The binder covers a largely hydrophobic surface of demethylmenaquinone methyltransferase from Pseudomonadota, where helices, loops and a strand bring together tryptophan, phenylalanine and tyrosine rings alongside arginines. It is an 89-residue minibinder that meets this surface with its second and third helices.

Target sequence: MLDSTPKSHAALMDQTYRRQRLIYDLTRKYYLFGRDRLIADLNPKAGAHILEVACGTGRNLQVAARTYPHCAFYGLDISSEMLTSARAKLGTRVQLAQADACDFDAGQLFRRAEFDRIFISYGVSMIPDWQAALRMAYRHLTPGGSLHVVDFSDQSGWPRWFEAALNRWLQKFHVAPRRDLDRVLTRIAAPHGAKVTHRQLYRGYAQYGVIQKPRSERRPDAI

Starting binder sequence: MSKEKVTKEDKDEFYEEMLEMLNELAEYAEKVDKKEQKKYIESLKEKFKESKKSFSEFNPKEDLKAFKAMFKAMLKSLLEMLKEEEKKK

Predicted starting complex, target first:
């Protein structure tokens, strides 16, 4: 609790949202291990359409757009304040929209229903219904497209006091490492025959998962 | 990424850099009268000092570099939060 005077309920909720947005931005500013690997691994063809979910102030989109100058970029975030900063950073290079990662319609937002690459970098740990966000992102992939996720992992290869301190800090600020990311990606992929890869990075500092949508949907009776 | 081994100098530089950041952060928390945050920072500092032997577990250099980056990110994030709270005054 940071206020020292009586305040309206609305003022307390505004203060809470500002603190959460600050933590969201700081996490995306400083916790970058795996981000460059993710961007390199996108490896899109020229002319591909690439979406970042939970794009914040657009730091990752800026790097991605520089890395792939012949691709089209899109970003969505629930925070209008973050998107104001993102628009200032990205100009007209990237199409940006305010949306809930768990429930959006890209056709309405961007006049484009599907994307060849979708990525989420240090966002899944901050979305309460993160499994819905992953399912929503998967549904917006073109046939043959891929969803790439990098986020906090379990720190299993680190000193135990540091693991405890970091996770206490993350919990205080509603950042939750998703230890079952691999299992959830596998569940999303199974009905569609999609391919999943997942690995730990840097002794459990981060995890990186990819789900590859098949180029054609398999019919159950065709096998 | 290099599979170079961590040297004693690498560990000493890491240790001194992190300790300096912890000290500066604790001093700033005191300056802005954030006693709970100062207590937390001091407890991190004590745990970090107690863990000096554990840094021998970080090989190759890539692993020490990753640990340093994560620790710095946590400390920098805490500092920016303290600064934002001061601005509200």
């Amino acid at each position: 609790m940071l206020d020292s005077t009586p305040k309206s309920h609305a003022a307390l909720m505004d203060q809470t949202y500002r603190r959460q947005r600050l933590i969201y931005d700081l996490t995306r500013k400083y916790y970058l291990f795996g981000r460059d690997r993710l961007i390199a691994d996108l490896n899109p063809k020229a002319g591909a359409h690439i979406l970042e979910v939970a794009c914040g102030t657009g730091r990752n989109l800026q790097v991605a757009a520089r890395t792939y100058p012949h691709c089209a970029f899109y970003g969505l975030d629930i925070s209008s304040e973050m998107l104001t900063s993102a628009r200032a950073k990205l100009g007209t290079r990237v199409q940006l929209a305010q949306a809930d990662a768990c429930d959006f319609d890209a056709g309405q937002l961007f006049r484009r229903a599907e994307f060849d690459r979708i990525f989420i970098s240090y966002g899944v740990s901050m979305i309460p219904d993160w499994q819905a966000a992953l399912r929503m992102a998967y549904r917006h992939l073109t046939p043959g497209g891929s969803l790439h996720v990098v986020d906090f992992s379990d720190q299993s290869g680190w000193p135990r006091w540091f693991e405890a301190a970091l996770n206490r800090w993350l919990q205080k600020f509603h950042v939750a490492p998703r230890r079952d990311l691999d299992r959830v990606l596998t569940r999303i992929a199974a009905p569609h025959g999609a391919k999943v890869t997942h690995r730990q990075l840097y002794r459990g500092y981060a995890q990186y998962g990819v789900i590859q949508k098949p180029r054609s949907e398999r019919r159950p009776d065709a096998i | 990424m290099s599979k170079e081994k961590v040297t004693k100098e690498d560990k000493d530089e890491f240790y001194e850099e992190m300790l300096e950041m912890l000290n500066e952060l604790a001093e700033y928390a005191e300056k802005v009268d954030k006693k709970e945050q100062k207590k937390y920072i001091e407890s991190l500092k004590e745990k970090f000092k107690e863990s000096k032997k554990s840094f021998s577990e970080f090989n190759p250099k890539e692993d020490l570099k990753a640990f340093k980056a994560m620790f710095k990110a946590m400390l920098k994030s805490l500092l920016e939060m303290l600064k934002e709270e001061e601005k509200k005054k």

All structures and outcomes here are computed rather than measured, so each statement about binding is a prediction from a modelled interface. Each mutant is compared with the template, the best design so far. Residues belong to the binder unless marked as the target's.

What do F48→S in helix 2 and E62→D in helix 3 do to the starting design?

Prediction: Binding is reduced in the model, and the template stays. F48 rests against target W161, whereas E62 has no steady partner. The mutant cannot be placed with confidence. Replacing a ring with a small polar serine probably removes useful packing, although the two substitutions are not separated.

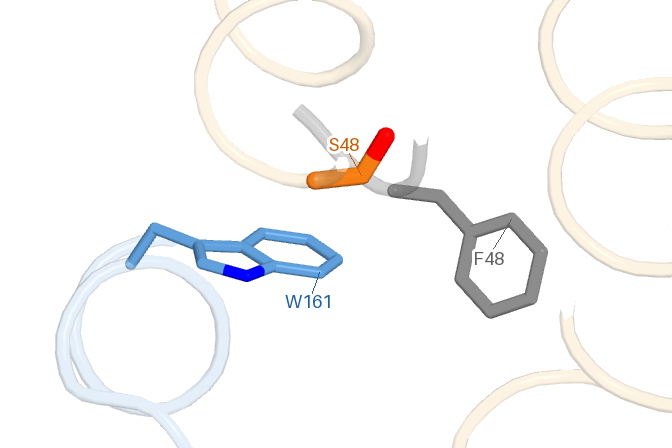
F48→S beside target W161, with the old side chain in gray, the new one in orange and the target in blue. These views use one predicted model apiece and draw its polar contacts as dashes; only those that persist from model to model count as bonds in the text.

How does the design respond to E57→Y in helix 2 and F67→Y in helix 3?

Prediction: It ranks about the same, and neither substitution is kept. Y57 packs against target P159, giving up the backbone hydrogen bond from E57 to target R203. Y67 meets target W158, W161 and F162 just as F67 does, suggesting that this site tolerates either ring. Elsewhere, Y40 and M74 lose hydrogen bonds to the target.

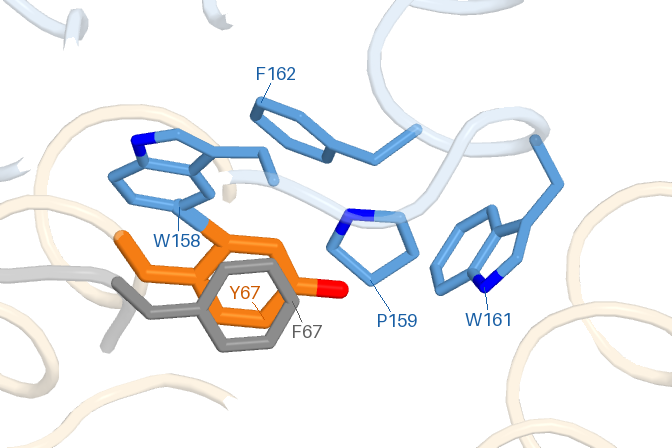
F67→Y among target W158, P159, W161 and F162.

What follows from S54→M in helix 2 together with D63→N in helix 3?

Prediction: The modelled interface improves greatly, and this mutant becomes the template. S54 only grazes target P159, while the longer, nonpolar methionine packs against it. N63 loses the salt bridge that D63 makes with target R203, but stays against that arginine and also reaches target Y202. F55 takes over from F58 at target P159. Better packing may outweigh the lost charge pair, though neither substitution can be credited alone.

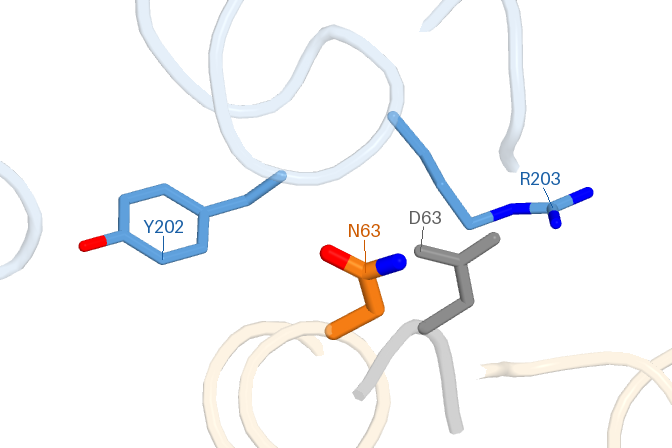
D63→N beside target Y202 and R203.

What does F67→M do on its own?

Prediction: Predicted binding is reduced, so F67 stays. Its ring lies among target W158, P159, W161 and F162, and methionine keeps only W158 and F162 of that group. Both side chains are hydrophobic, so the broad, flat shape of the ring seems to matter.

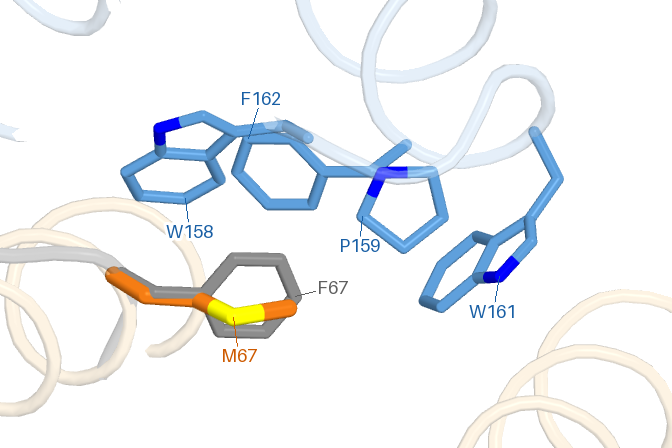
F67→M among target W158, P159, W161 and F162.

How do K47→V in helix 2 and M70→R in helix 3 fare?

Prediction: The mutant ranks far lower and is set aside. In the template, K47 lies along target W161 and makes a backbone hydrogen bond with it, while M70 sits among target Y31, F152, W158, F162, L166 and Y205. No reliable pose emerges for the mutant. Burying a charge in that nonpolar pocket is a likely cost, and the shorter valine may add to it.

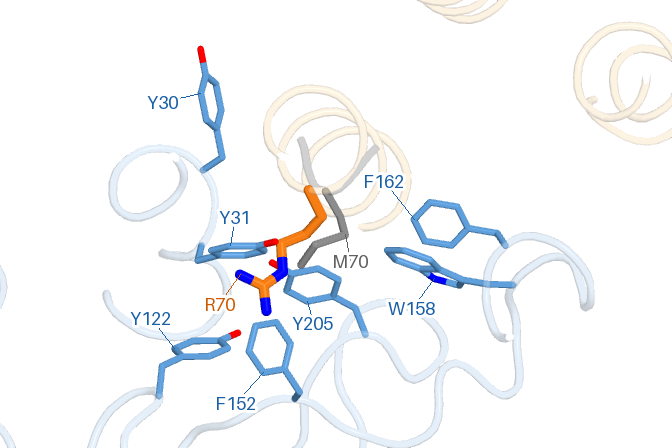
M70→R, overlaid on the template's pose, near target Y31, F152, W158, F162 and Y205.

What happens with N63→F and M74→F, both in helix 3?

Prediction: The modelled interface deteriorates sharply, leaving the template in place. N63 contacts target Y202 and R203, and M74 fits against target F162, A165 and W169. The mutant's position is too uncertain to assign new contacts. Rigid rings may fit poorly where a smaller amide and a flexible methionine sit.

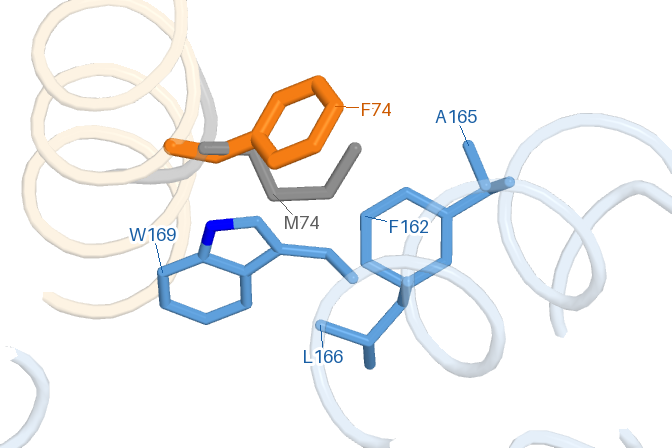
M74→F near target F162, A165, L166 and W169.

What if N63→F is paired with F58→E, in the loop between helices 2 and 3?

Prediction: This mutant ranks lower and is not kept. F58 packs against target W158 and R203, but E58 only brushes the arginine despite its opposite charge. F63 meets target W158 in place of target Y202 and R203. Either loss of packing could explain the drop.

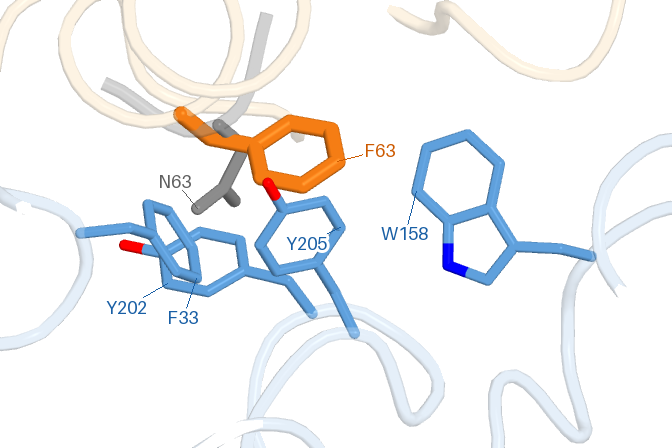
N63→F, with the template overlaid on the mutant's pose, near target F33, W158, Y202 and Y205.

How do S51→E and M54→W in helix 2 affect the design?

Prediction: Expected binding is greatly reduced, and both are dropped. The template's S51 hydrogen bonds to target W161, and M54 covers target P159. The mutant finds no dependable placement. Both new side chains are larger, so crowding against this stretch of the target is plausible, as is loss of the serine's hydrogen bond.

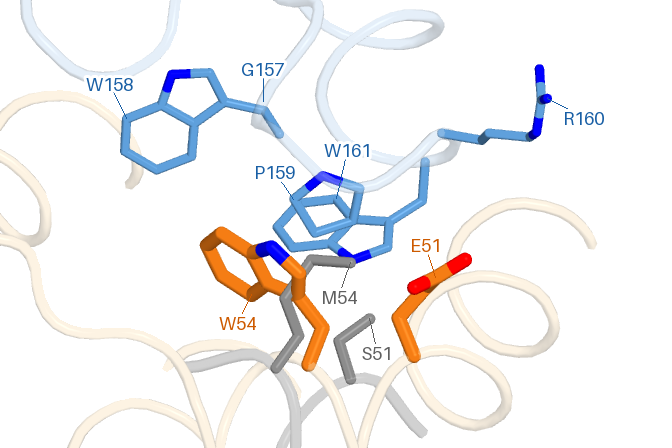
S51→E and M54→W beside target G157, W158, P159, R160 and W161.

What is the effect of M70→V alone?

Prediction: Predicted binding is improved, and V70 enters the template. Valine retains target W158, F162 and Y205 while giving up methionine's reach to target Y31, F152 and L166. A compact hydrophobic side chain may fit with less strain here, so a longer list of neighbours need not mean a better interface.

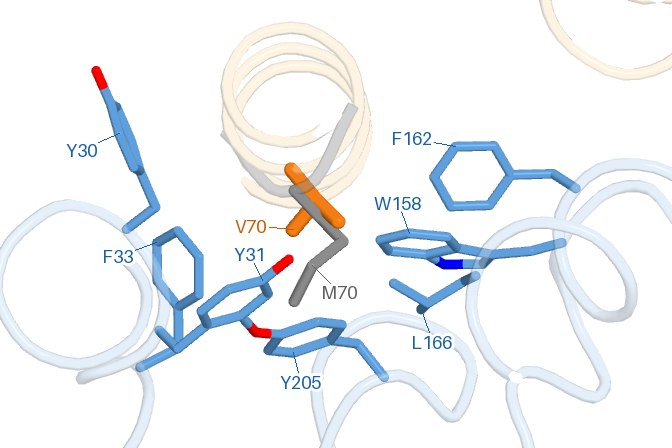
M70→V among target Y30, Y31, F33, W158, F162, L166 and Y205.

Where do Y40→Q in helix 2 and V70→M leave the design?

Prediction: It ranks far lower, and the template holds. Y40 only skims target A165 and R168, while V70 packs against target W158, F162 and Y205. The mutant has no trustworthy pose. Restoring methionine undoes the previous gain, and the size of the drop hints that losing tyrosine also matters, though its light contacts do not explain why.

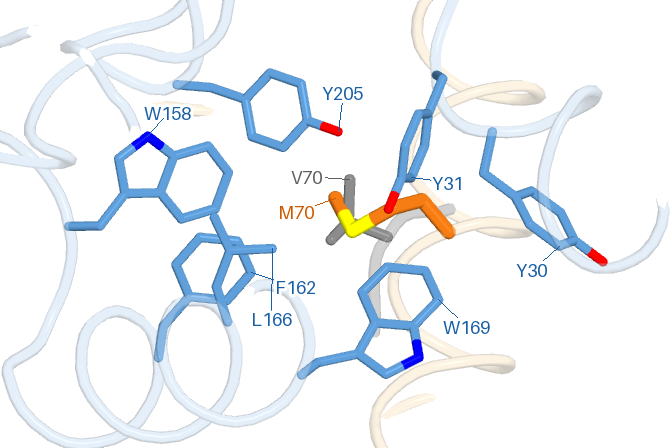
V70→M near target Y30, Y31, W158, F162, L166, W169 and Y205.

What does the single substitution M74→R do?

Prediction: The modelled interface deteriorates severely, so M74 remains. Methionine lies against target F162, A165, L166 and W169, and with arginine the binder cannot be confidently positioned. These hydrophobic neighbours probably offer too little to compensate for taking a charged group out of water.

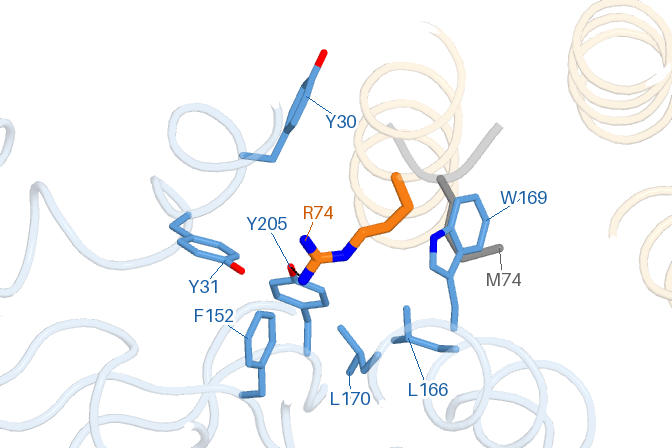
M74→R near target Y30, Y31, F152, L166, W169, L170 and Y205.

How does the design respond to F14→L in helix 1 and Q37→E in helix 2?

Prediction: It ranks higher, and both substitutions are carried forward. Neither position touches the target consistently, before or after, so contacts do not explain the gain. An effect on the binder's own fold or charge is possible.

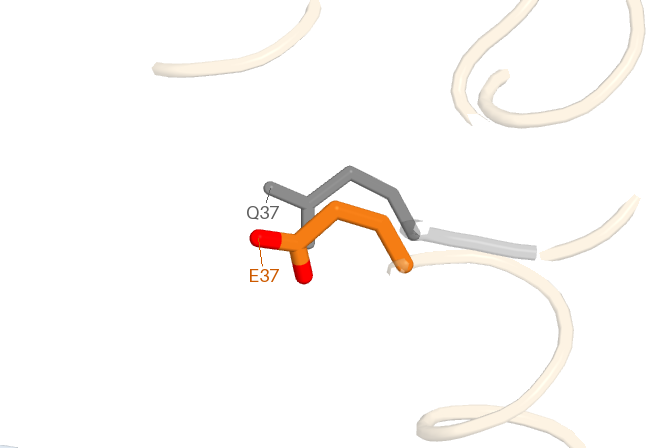
Q37→E, with no target residue close enough to be drawn.

What follows from A26→K in helix 1 combined with V70→M?

Prediction: Modelled binding is reduced, and the template is retained. Position 26 has no steady target contact with either side chain. M70 reaches target F152, L166 and W169 but loses target Y30 and F33, which V70 touches in this template. The result agrees with a preference for valine, though the lysine may contribute.

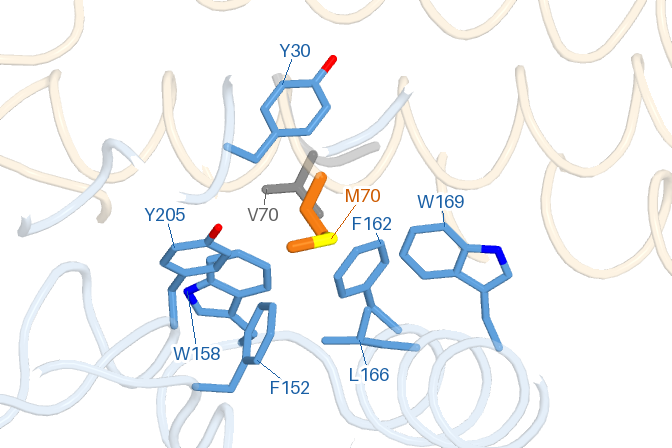
V70→M among target Y30, F152, W158, F162, L166, W169 and Y205.

How do E57→K and F67→V fare together?

Prediction: The mutant ranks far lower, and neither is adopted. K57 preserves the backbone hydrogen bond to target R203. V67 touches only target W158, losing the ring's contacts with target P159, W161 and F162. Elsewhere M81 gains target K172 and F173, while L44, M54 and E62 lose contacts. Valine probably leaves the aromatic site underfilled, although the charge reversal at 57 may also count.

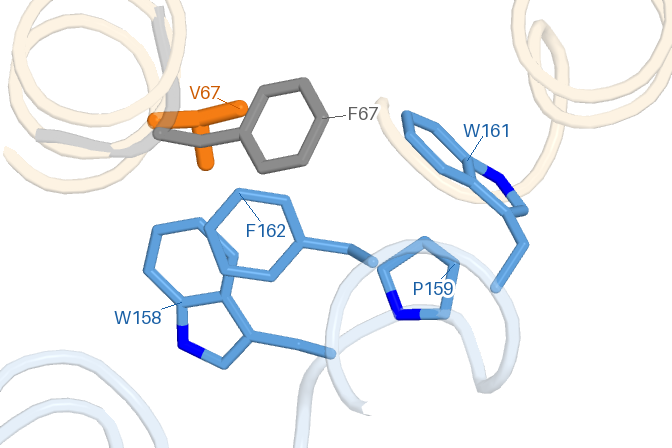
F67→V among target W158, P159, W161 and F162.

What happens with N63→Y and S77→L in helix 3?

Prediction: Predicted binding is greatly reduced, and the template stands. S77 scarcely reaches target L26 and W169, whereas L77 packs against target L22, I23, L26 and F173. Y63 keeps target R203 but trades target Y202 for target W158, with which M54 and V70 lose contact. F58 also leaves target R203. The added bulk at either position may disturb more useful packing than it creates.

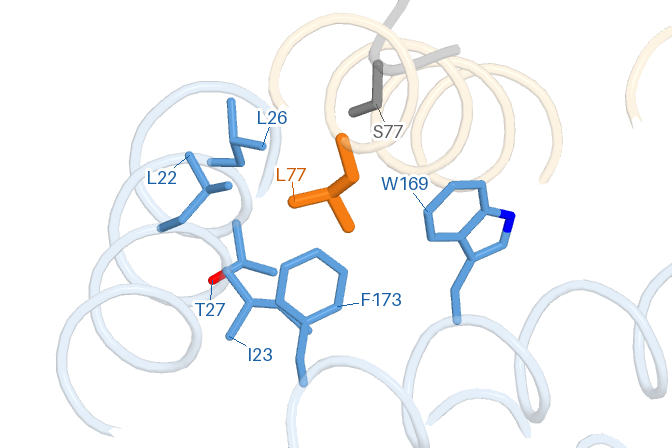
S77→L near target L22, I23, L26, T27, W169 and F173.

What is the effect of F67→V with F71→I, one turn apart in helix 3?

Prediction: The modelled interface deteriorates greatly, and both phenylalanines stay. In the template, both rings meet target W161 and F162, and F67 also meets target W158 and P159. No convincing pose is found for the mutant. Smaller branched side chains probably cannot replace this aromatic surface, in line with the other nonaromatic substitutions at 67.

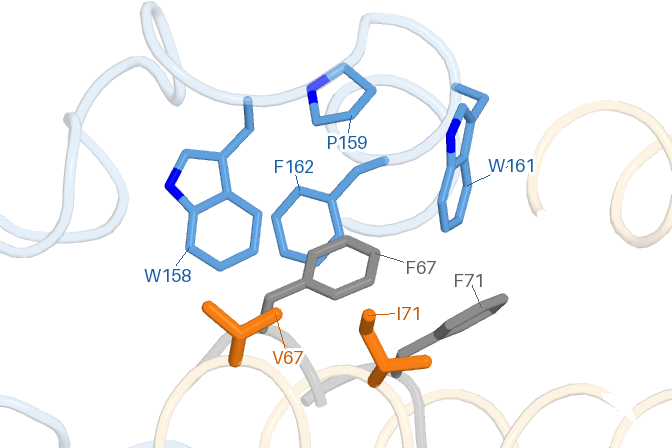
F67→V and F71→I beside target W158, P159, W161 and F162.

The best design overall carries F14→L, Q37→E, S54→M, D63→N and M70→V. It ranks far higher than the start, and its interface is modelled with confidence.

Final binder sequence: MSKEKVTKEDKDELYEEMLEMLNELAEYAEKVDKKEEKKYIESLKEKFKESKKMFSEFNPKENLKAFKAVFKAMLKSLLEMLKEEEKKK

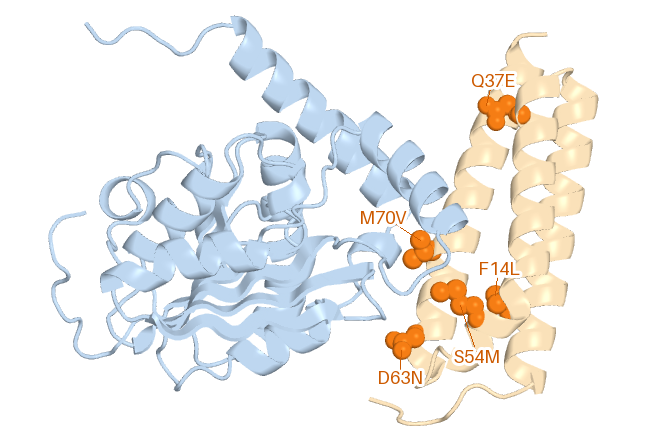
The whole final complex, with the target in pale blue, the binder in pale orange and the side chains that differ from the start as orange spheres.

The predictions favor a binder that fits closely around target W158, P159, W161 and F162. On helix 3, the clearest preferences are an aromatic ring at 67, compact valine over methionine at 70, and nonpolar methionine over arginine at 74. Evidence from paired substitutions is less direct, but supports phenylalanines at 48, 58 and 71, a small hydrogen-bonding serine at 51 beside target W161, methionine at 54 over target P159, and asparagine at 63 against target Y202 and R203.

The predictions disfavor arginine in the hydrophobic sites at 70 and 74, and loss of the ring at 67. Mutants with large rings at 54, 63 or 74 also rank lower, though always in company with another substitution. At this surface, the models favor side chains of matching size and shape over those that simply touch more of the target.